The target is the bacterial ribosomal silencing factor RsfS: MTTTRKTPPEGEELARLIALCLDEGKAEEVVALDLRGIAAMSDYFVIASGVTENHVRALCERIERDLAPRGAKPLHREGLETWNWVLLDYFDVVVHIFRRPVRRYYDLERLWGDAPALELGL

The starting binder is a nanobody, numbered sequentially along its chain: QVQLQESGGGLVQAGGSLRLSCAASGSIFSFDPMGWYRQAPGKQREFVAISILSLPYYAGSVKGRFTISRDNAKNTVYLQMNSLEPEDTAVYYCNVYQGGTNYWGQGTQVTVSA

This is the structural model for those sequences.
Amino acid sequence: MTTTRKTPPEGEELARLIALCLDEGKAEEVVALDLRGIAAMSDYFVIASGVTENHVRALCERIERDLAPRGAKPLHREGLETWNWVLLDYFDVVVHIFRRPVRRYYDLERLWGDAPALELGL
Amino acid sequence: QVQLQESGGGLVQAGGSLRLSCAASGSIFSFDPMGWYRQAPGKQREFVAISILSLPYYAGSVKGRFTISRDNAKNTVYLQMNSLEPEDTAVYYCNVYQGGTNYWGQGTQVTVSA
């Protein structure tokens, strides 16, 4: 049961909500990394793959539509011209959505190989 | 193949500032993360700062004192280091993270005297 509040989600709660949005949108390989012990700027990365450029766009739009009523909006967006690697900056959480081949090339999640992954239950 | 050339290291008193530069050439893309690591004598190389797309990330020990910036037109990344402490003494390495692999420059020595 979700309690309706006007307080925007943040931190781990926000990361889990975004991961759920991505899973509901059929994103592939959804991973949430806990960076709090490694990097001081953002607390979590949420990383996922879309199958096509249109799928990546749809995933990004789903996140923004689902989170806006909860009072969470991205501070910054990047990659919206190509939809190959999209970044949505929610301050505590940074979302990275890739087309699958682009994700494999950059291999961003191995950049911080020590970061623990959240158990998402997906 | 990418090549990295650091500059700007030197000797500075505690509380002082230095600005490091790193020019990248060869096969580099503006989306490849670029950043800085450091290695003090007898210690492992440790993360300092990285630019992922337009977003900077910092190790906790340098946040608020160091600022990374990137000029994609010049394929150059900078590290502005303020309020330097003796514990910041290390060889500073520029890096690019390309295709799951870190590539390193030769390093530039930063020495902070008490």
């Amino acid at each position: 049961m979700t309690t309706t509040r006007k307080t925007p989600p943040e931190g781990e709660e926000l990361a889990r909500l975004i991961a759920l949005c991505l899973d509901e949108g059929k994103a592939e390989e959804v991973v949430a990394l806990d960076l709090r012990g490694i990097a001081a700027m953002s607390d979590y990365f949420v990383i996922a793959s879309g199958v096509t450029e249109n799928h990546v766009r749809a995933l990004c739009e789903r996140i923004e539509r689902d989170l806006a009523p909860r009072g969470a909006k991205p501070l910054h967006r990047e990659g919206l011209e190509t939809w190959n690697w999209v970044l949505l900056d929610y301050f505590d959480v940074v979302v990275h959505i890739f087309r699958r081949p682009v994700r494999r090339y950059y291999d961003l999640e191995r950049l911080w190989g020590d970061a623990p992954a959240l158990e998402l239950g997906l | 193949q990418v090549q990295l050339q650091e500059s700007g290291g030197g000797l500075v008193q505690a509380g002082g500032s230095l600005r490091l530069s790193c020019a990248a050439s060869g096969s580099i893309f503006s989306f490849d993360p670029m950043g800085w690591y450091r290695q003090a004598p007898g210690k492992q190389r440790e993360f300092v700062a990285i630019s992922i797309l337009s977003l900077p990330y910092y190790a906790g020990s340098v946040k608020g004192r160091f600022t990374i910036s990137r000029d994609n037109a010049k394929n150059t990344v900078y590290l502005q280091m303020n309020s330097l402490e003796p514990e910041d003494t290390a060889v500073y390495y520029c890096n690019v993270y390309q295709g799951g692999t870190n590539y390193w420059g030769q390093g530039t020595q930063v020495t902070v005297s008490a």

Every structure and binding effect described here comes from prediction, not measurement.

Relative to the starting design, is the CDR3 variant Tyr97Met predicted to be a tighter or a looser binder?

Result: Much looser. The tyrosine rests against target Asp107 and Leu111 and hydrogen-bonds to both backbones. Methionine touches target Leu108 and Leu111 but makes neither bond, which probably explains much of the loss.

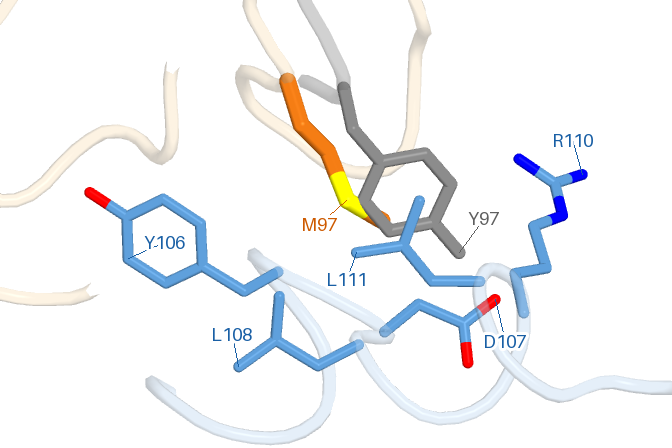
Tyr97Met beside target Asp107, Leu108 and Leu111, with the old side chain gray, the new one orange and target residues blue. In every panel, a dashed line is a polar contact in that particular model; the text goes by what most predictions agree on, which may be fewer bonds.

Would Tyr97Asp be preferred over the working design, still the starting sequence?

Result: No, it is predicted to bind far worse. No reliable complex emerges, so its contacts are unknown. Aspartate is short, and its charge may be unwelcome near target Asp107.

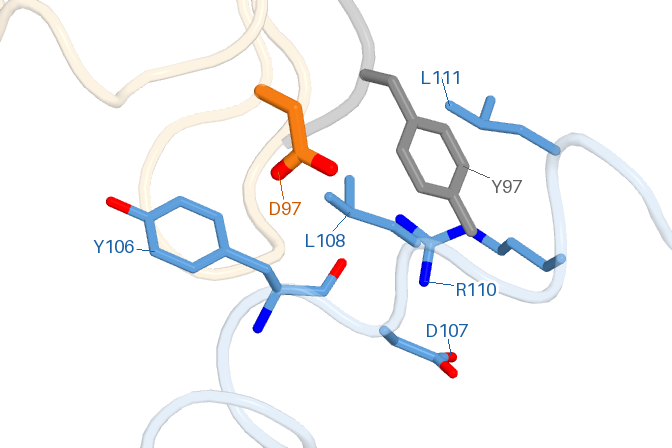
Tyr97Asp with target Asp107 and Leu111.

If Tyr97Lys were built, would it be expected to beat the working design?

Result: Probably not; it would fall far short. Again the model cannot place the binder with confidence. With either charge disfavored, and methionine too, the site seems to suit tyrosine's combination of ring and hydroxyl.

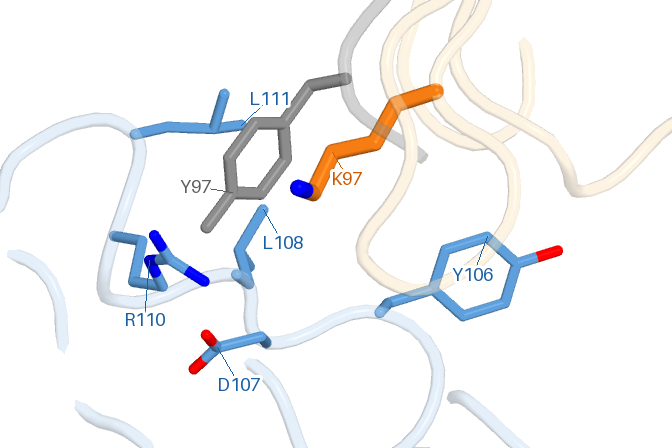
Tyr97Lys with target Asp107 and Leu111.

Is Pro56Leu, in CDR2, tolerated without loss of predicted affinity?

Result: No, a great deal is lost. Proline only grazes target Met41, leucine finds no stable contact, and binder Tyr58 loses its hold on Met41. So small a change in contacts hardly explains the drop; proline's rigid ring may shape the loop.

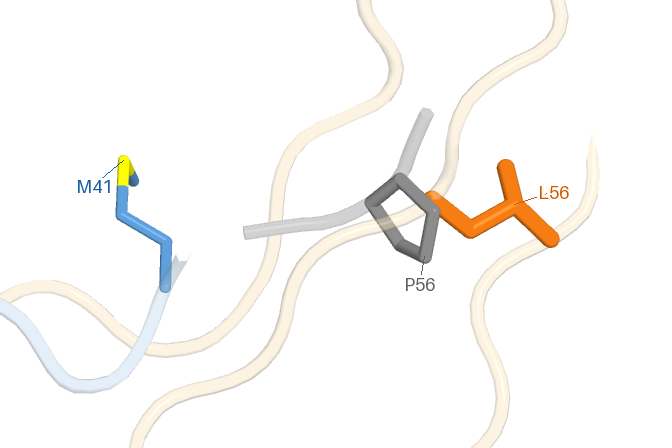
Pro56Leu next to target Met41.

Suppose Leu53Ile is introduced in CDR2. Is binding predicted to drop?

Result: Yes, it is. Both isomers lie against target Glu78, Trp85 and Leu87. However, binder Ser54 loses its bond to target His76 and its backbone bond to Glu78, and binder Ile52 leaves target Leu108. Branching closer to the backbone may disturb these neighbors.

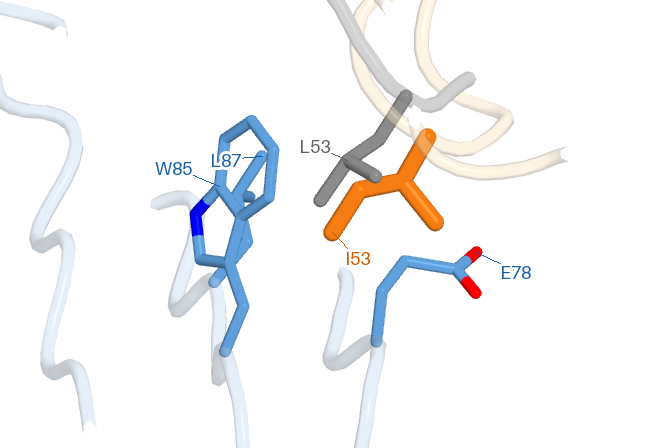
Leu53Ile against target Glu78, Trp85 and Leu87.

Is the CDR2 variant Leu55Arg modelled as tighter or looser than the working design?

Result: Tighter, and the edit is carried forward. Leucine touches target Leu87, Asp89 and Val94. Arginine keeps the first two contacts, adds a salt bridge to Asp89 and hydrogen-bonds to the backbone of target Phe91. Pairing with the acid apparently outweighs binder Lys63 losing its contacts with target Ala40.

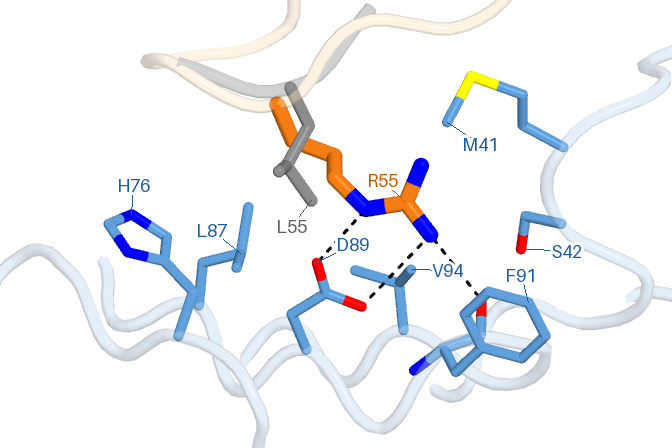
Leu55Arg among target Leu87, Asp89, Phe91 and Val94.

Would Ile52Thr, in CDR2, be favored over this new working design?

Result: No, the working design is predicted to bind far better. Isoleucine sits in a hydrophobic cluster of target Phe45, Trp85, Leu108 and Leu111. Threonine yields no trustworthy structure; it is probably too small and polar for these surroundings.

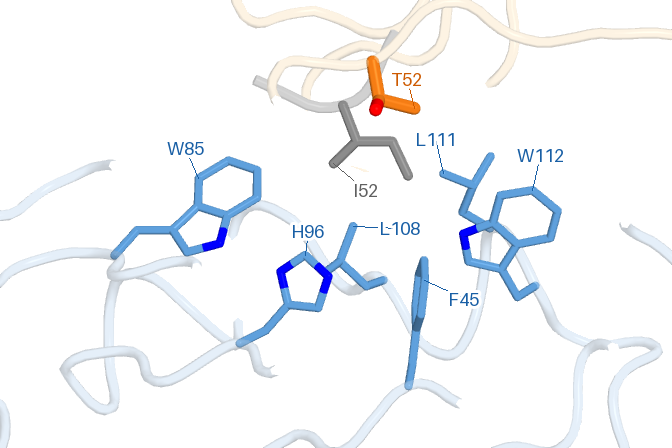
Ile52Thr with target Phe45, Trp85, Leu108 and Leu111.

Were Ile52Leu built, would it be expected to outdo the working design?

Result: Probably not, and by a wide margin. Of isoleucine's partners, leucine keeps only target Phe45. Binder Phe29 and Phe31 also slip off target Tyr105 and Trp85, respectively, despite new bonds to target Tyr106. Shape therefore seems to matter here as well as hydrophobicity.

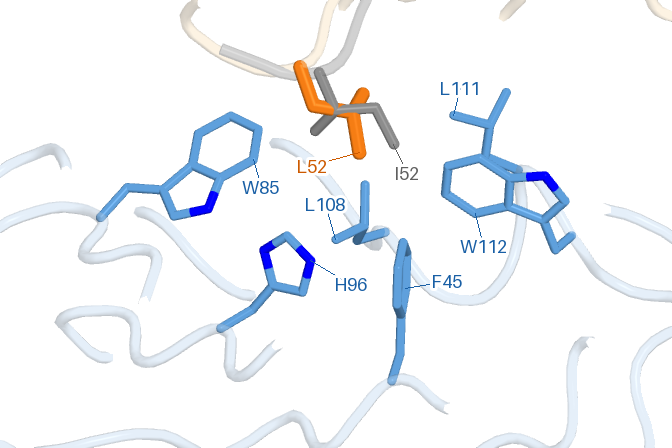
Ile52Leu with target Phe45, Trp85, Leu108 and Leu111.

Can CDR1 accept Phe29Pro without losing predicted affinity?

Result: No, the loss is large. Phenylalanine lies against target Tyr105, whereas proline makes no lasting contact, and binder Ser54 loses bonds to target His76 and Glu78. Removing the aromatic ring and constraining the backbone could both contribute.

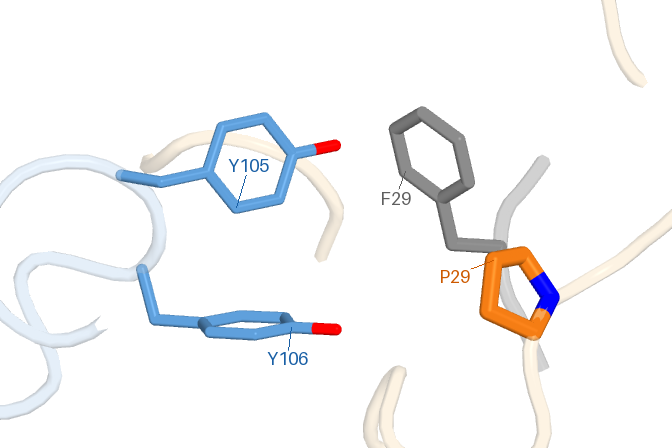
Phe29Pro near target Tyr105 and Tyr106.

Assume Gly99Val is introduced in CDR3. Is binding predicted to fall?

Result: Yes, it falls. Glycine just brushes target Tyr105. Valine settles against it, but binder Phe29 loses its own contact with that ring. The new contact may simply displace a more useful one.

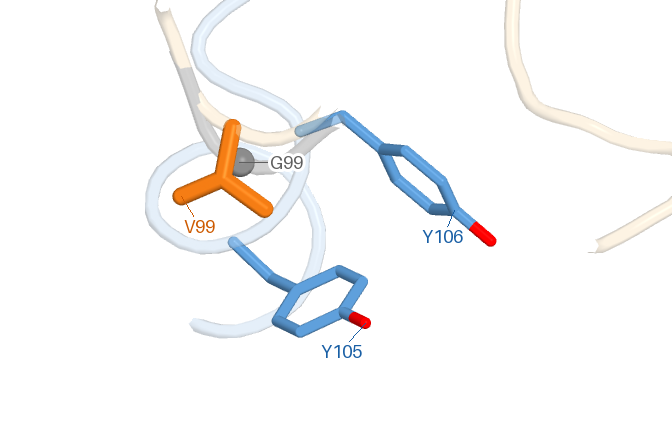
Gly99Val near target Tyr105 and Tyr106.

Does Tyr58Asp, in CDR2, make for a tighter or a looser predicted binder?

Result: Neither; it roughly matches the working design, which keeps tyrosine. The ring's contact with target Met41 gives way to a backbone-to-backbone hydrogen bond with target Ala40, while binder Tyr57 gains target Trp112 and binder Lys63 regains Ala40. These changes appear to balance.

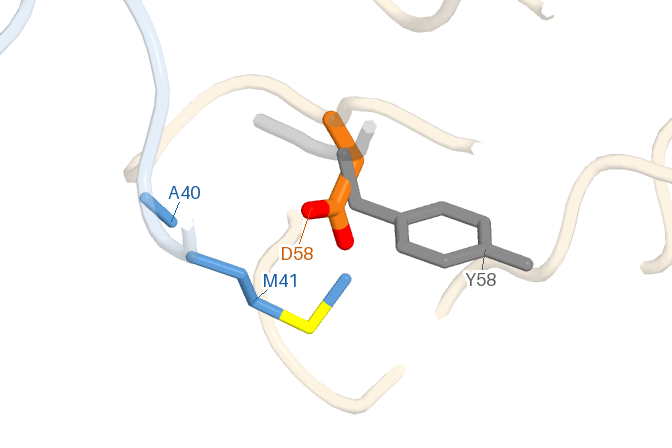
Tyr58Asp beside target Ala40 and Met41.

Would Ile52Trp be preferred over the working design?

Result: No, predicted binding is far worse. The model finds no convincing way to dock this variant. Tryptophan is presumably too bulky for the space isoleucine fills among target Phe45, Trp85, Leu108 and Leu111.

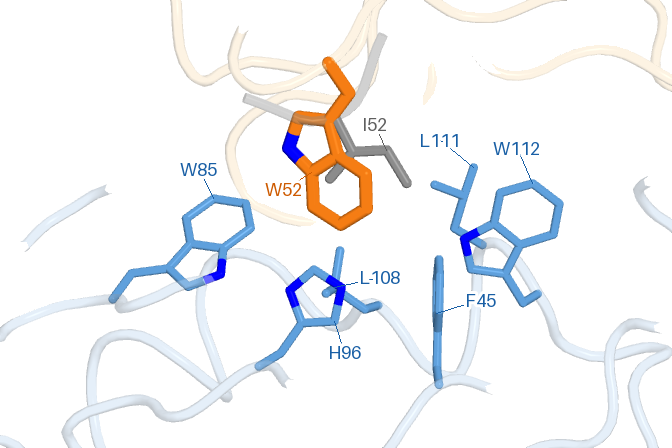
Ile52Trp with target Phe45, Trp85, Leu108 and Leu111.

If Leu53His were made, would it be expected to beat the working design?

Result: Probably not; it would fall short. Histidine keeps leucine's contacts with target Glu78, Trp85 and Leu87 and adds a hydrogen bond to the Trp85 backbone. Yet, as with isoleucine here, binder Ile52 loses target Leu108 and binder Ser54 loses target His76. Leucine may be best at keeping its neighbors seated.

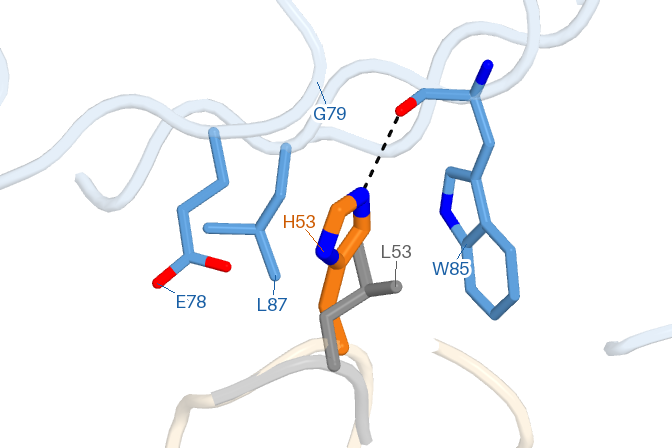
Leu53His against target Glu78, Trp85 and Leu87.

Is Tyr57Phe, in CDR2, tolerated without loss of predicted affinity?

Result: Yes, it even improves, and the edit joins the working design. Both rings press on target Phe45 and Val94, but phenylalanine trades target Ser42 for Met41 and Asp43. Tyrosine's hydroxyl has no hydrogen-bond partner on the target, so removing it may spare the cost of burying a polar group.

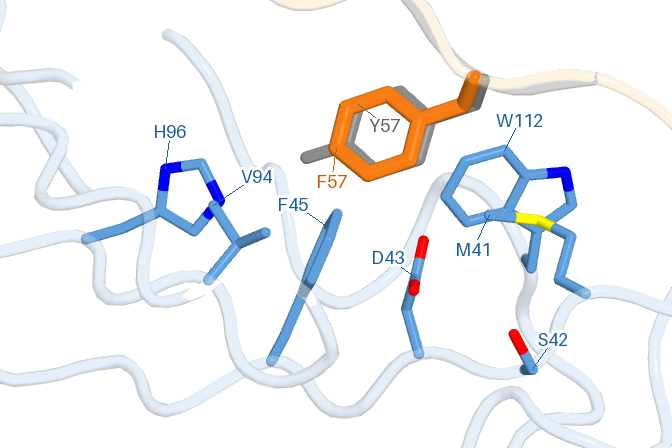
Tyr57Phe among target Met41, Ser42, Asp43, Phe45 and Val94.

Suppose Asn102His is added in CDR3. Is binding predicted to drop?

Result: No, it is predicted to rise, and this edit is kept too. Asparagine scarcely reaches target Leu111, while histidine leans on it and hydrogen-bonds to its backbone, a bond that binder Tyr97 gives up. Binder Ile52 regains Leu111, and binder Phe57 shifts from target Met41 to Ser42 and Trp112. The gain plausibly comes from this closer packing.

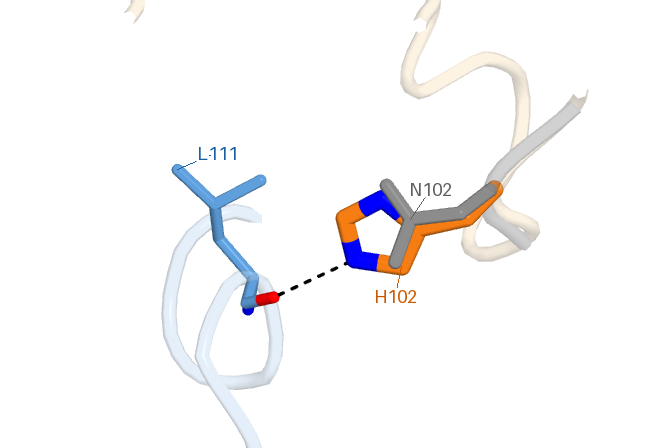
Asn102His beside target Leu111.

With His102 now in the working design, is Tyr97Met predicted to bind more tightly or more loosely?

Result: Much more loosely, as before. Methionine touches target Leu108 and Leu111 but lacks tyrosine's remaining hydrogen bond, to the backbone of target Asp107. Binder Phe57 also loses target Ser42 and Trp112. His102 does not appear to make the tyrosine dispensable.

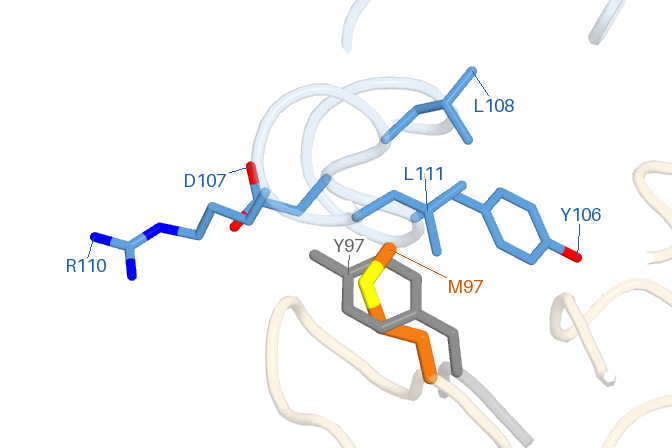
Tyr97Met with target Asp107, Leu108 and Leu111.

Would Arg55Gly be favored over the working design?

Result: No, it is predicted to bind far worse, and the complex cannot be modelled with confidence. Glycine has no side chain to form the salt bridge with target Asp89 or the bond to the target's Phe91 backbone, and it may also loosen the loop.

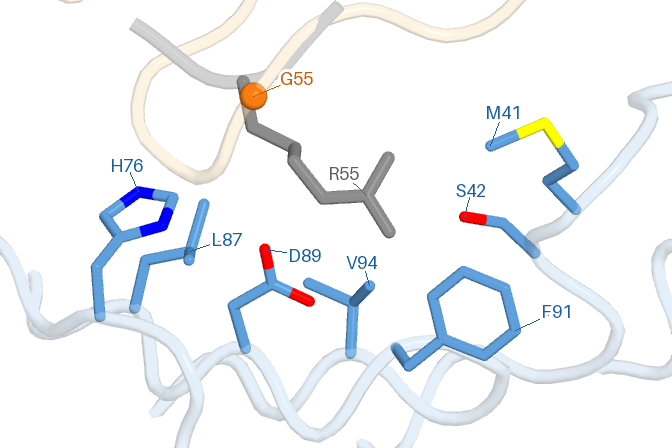
Arg55Gly laid onto the earlier design's pose, near target Asp89 and Phe91.

The best design overall is Leu55Arg+Tyr57Phe+Asn102His, with a confidently modelled interface and far better predicted binding than the start: QVQLQESGGGLVQAGGSLRLSCAASGSIFSFDPMGWYRQAPGKQREFVAISILSRPFYAGSVKGRFTISRDNAKNTVYLQMNSLEPEDTAVYYCNVYQGGTHYWGQGTQVTVSA

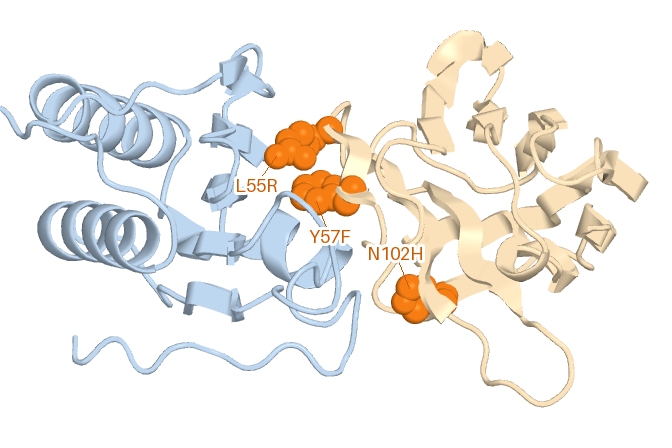
The whole final complex, with the target pale blue, the binder pale orange and the changed side chains as orange spheres.

What, then, does this target want from a binder? The predictions favor a closely fitted, largely hydrophobic CDR2. Ile52 fills the cluster of target Phe45, Trp85, Leu108 and Leu111; Leu53 covers target Trp85 and Leu87; and Phe57 presents a nonpolar ring to target Phe45 and Val94. Among these, a long, positive side chain at 55 pairs with target Asp89, and Pro56 probably holds the loop's shape.

In the other loops, the predictions favor rings. Tyr97 and His102 both touch target Leu111 and hydrogen-bond to the target's backbone, at Asp107 and Leu111 respectively. Phe29 meets target Tyr105, with Gly99 apparently leaving it room. Position 58 seems more forgiving, since aspartate does about as well as tyrosine.

The predictions argue against changing the size or branching at binder position 52, placing isoleucine or histidine at 53, stripping the side chain from 55, or replacing Tyr97 with methionine or a charged residue. They also disfavor proline at 29, leucine at 56 and valine at 99. A new contact is worth judging alongside whatever its neighbors give up.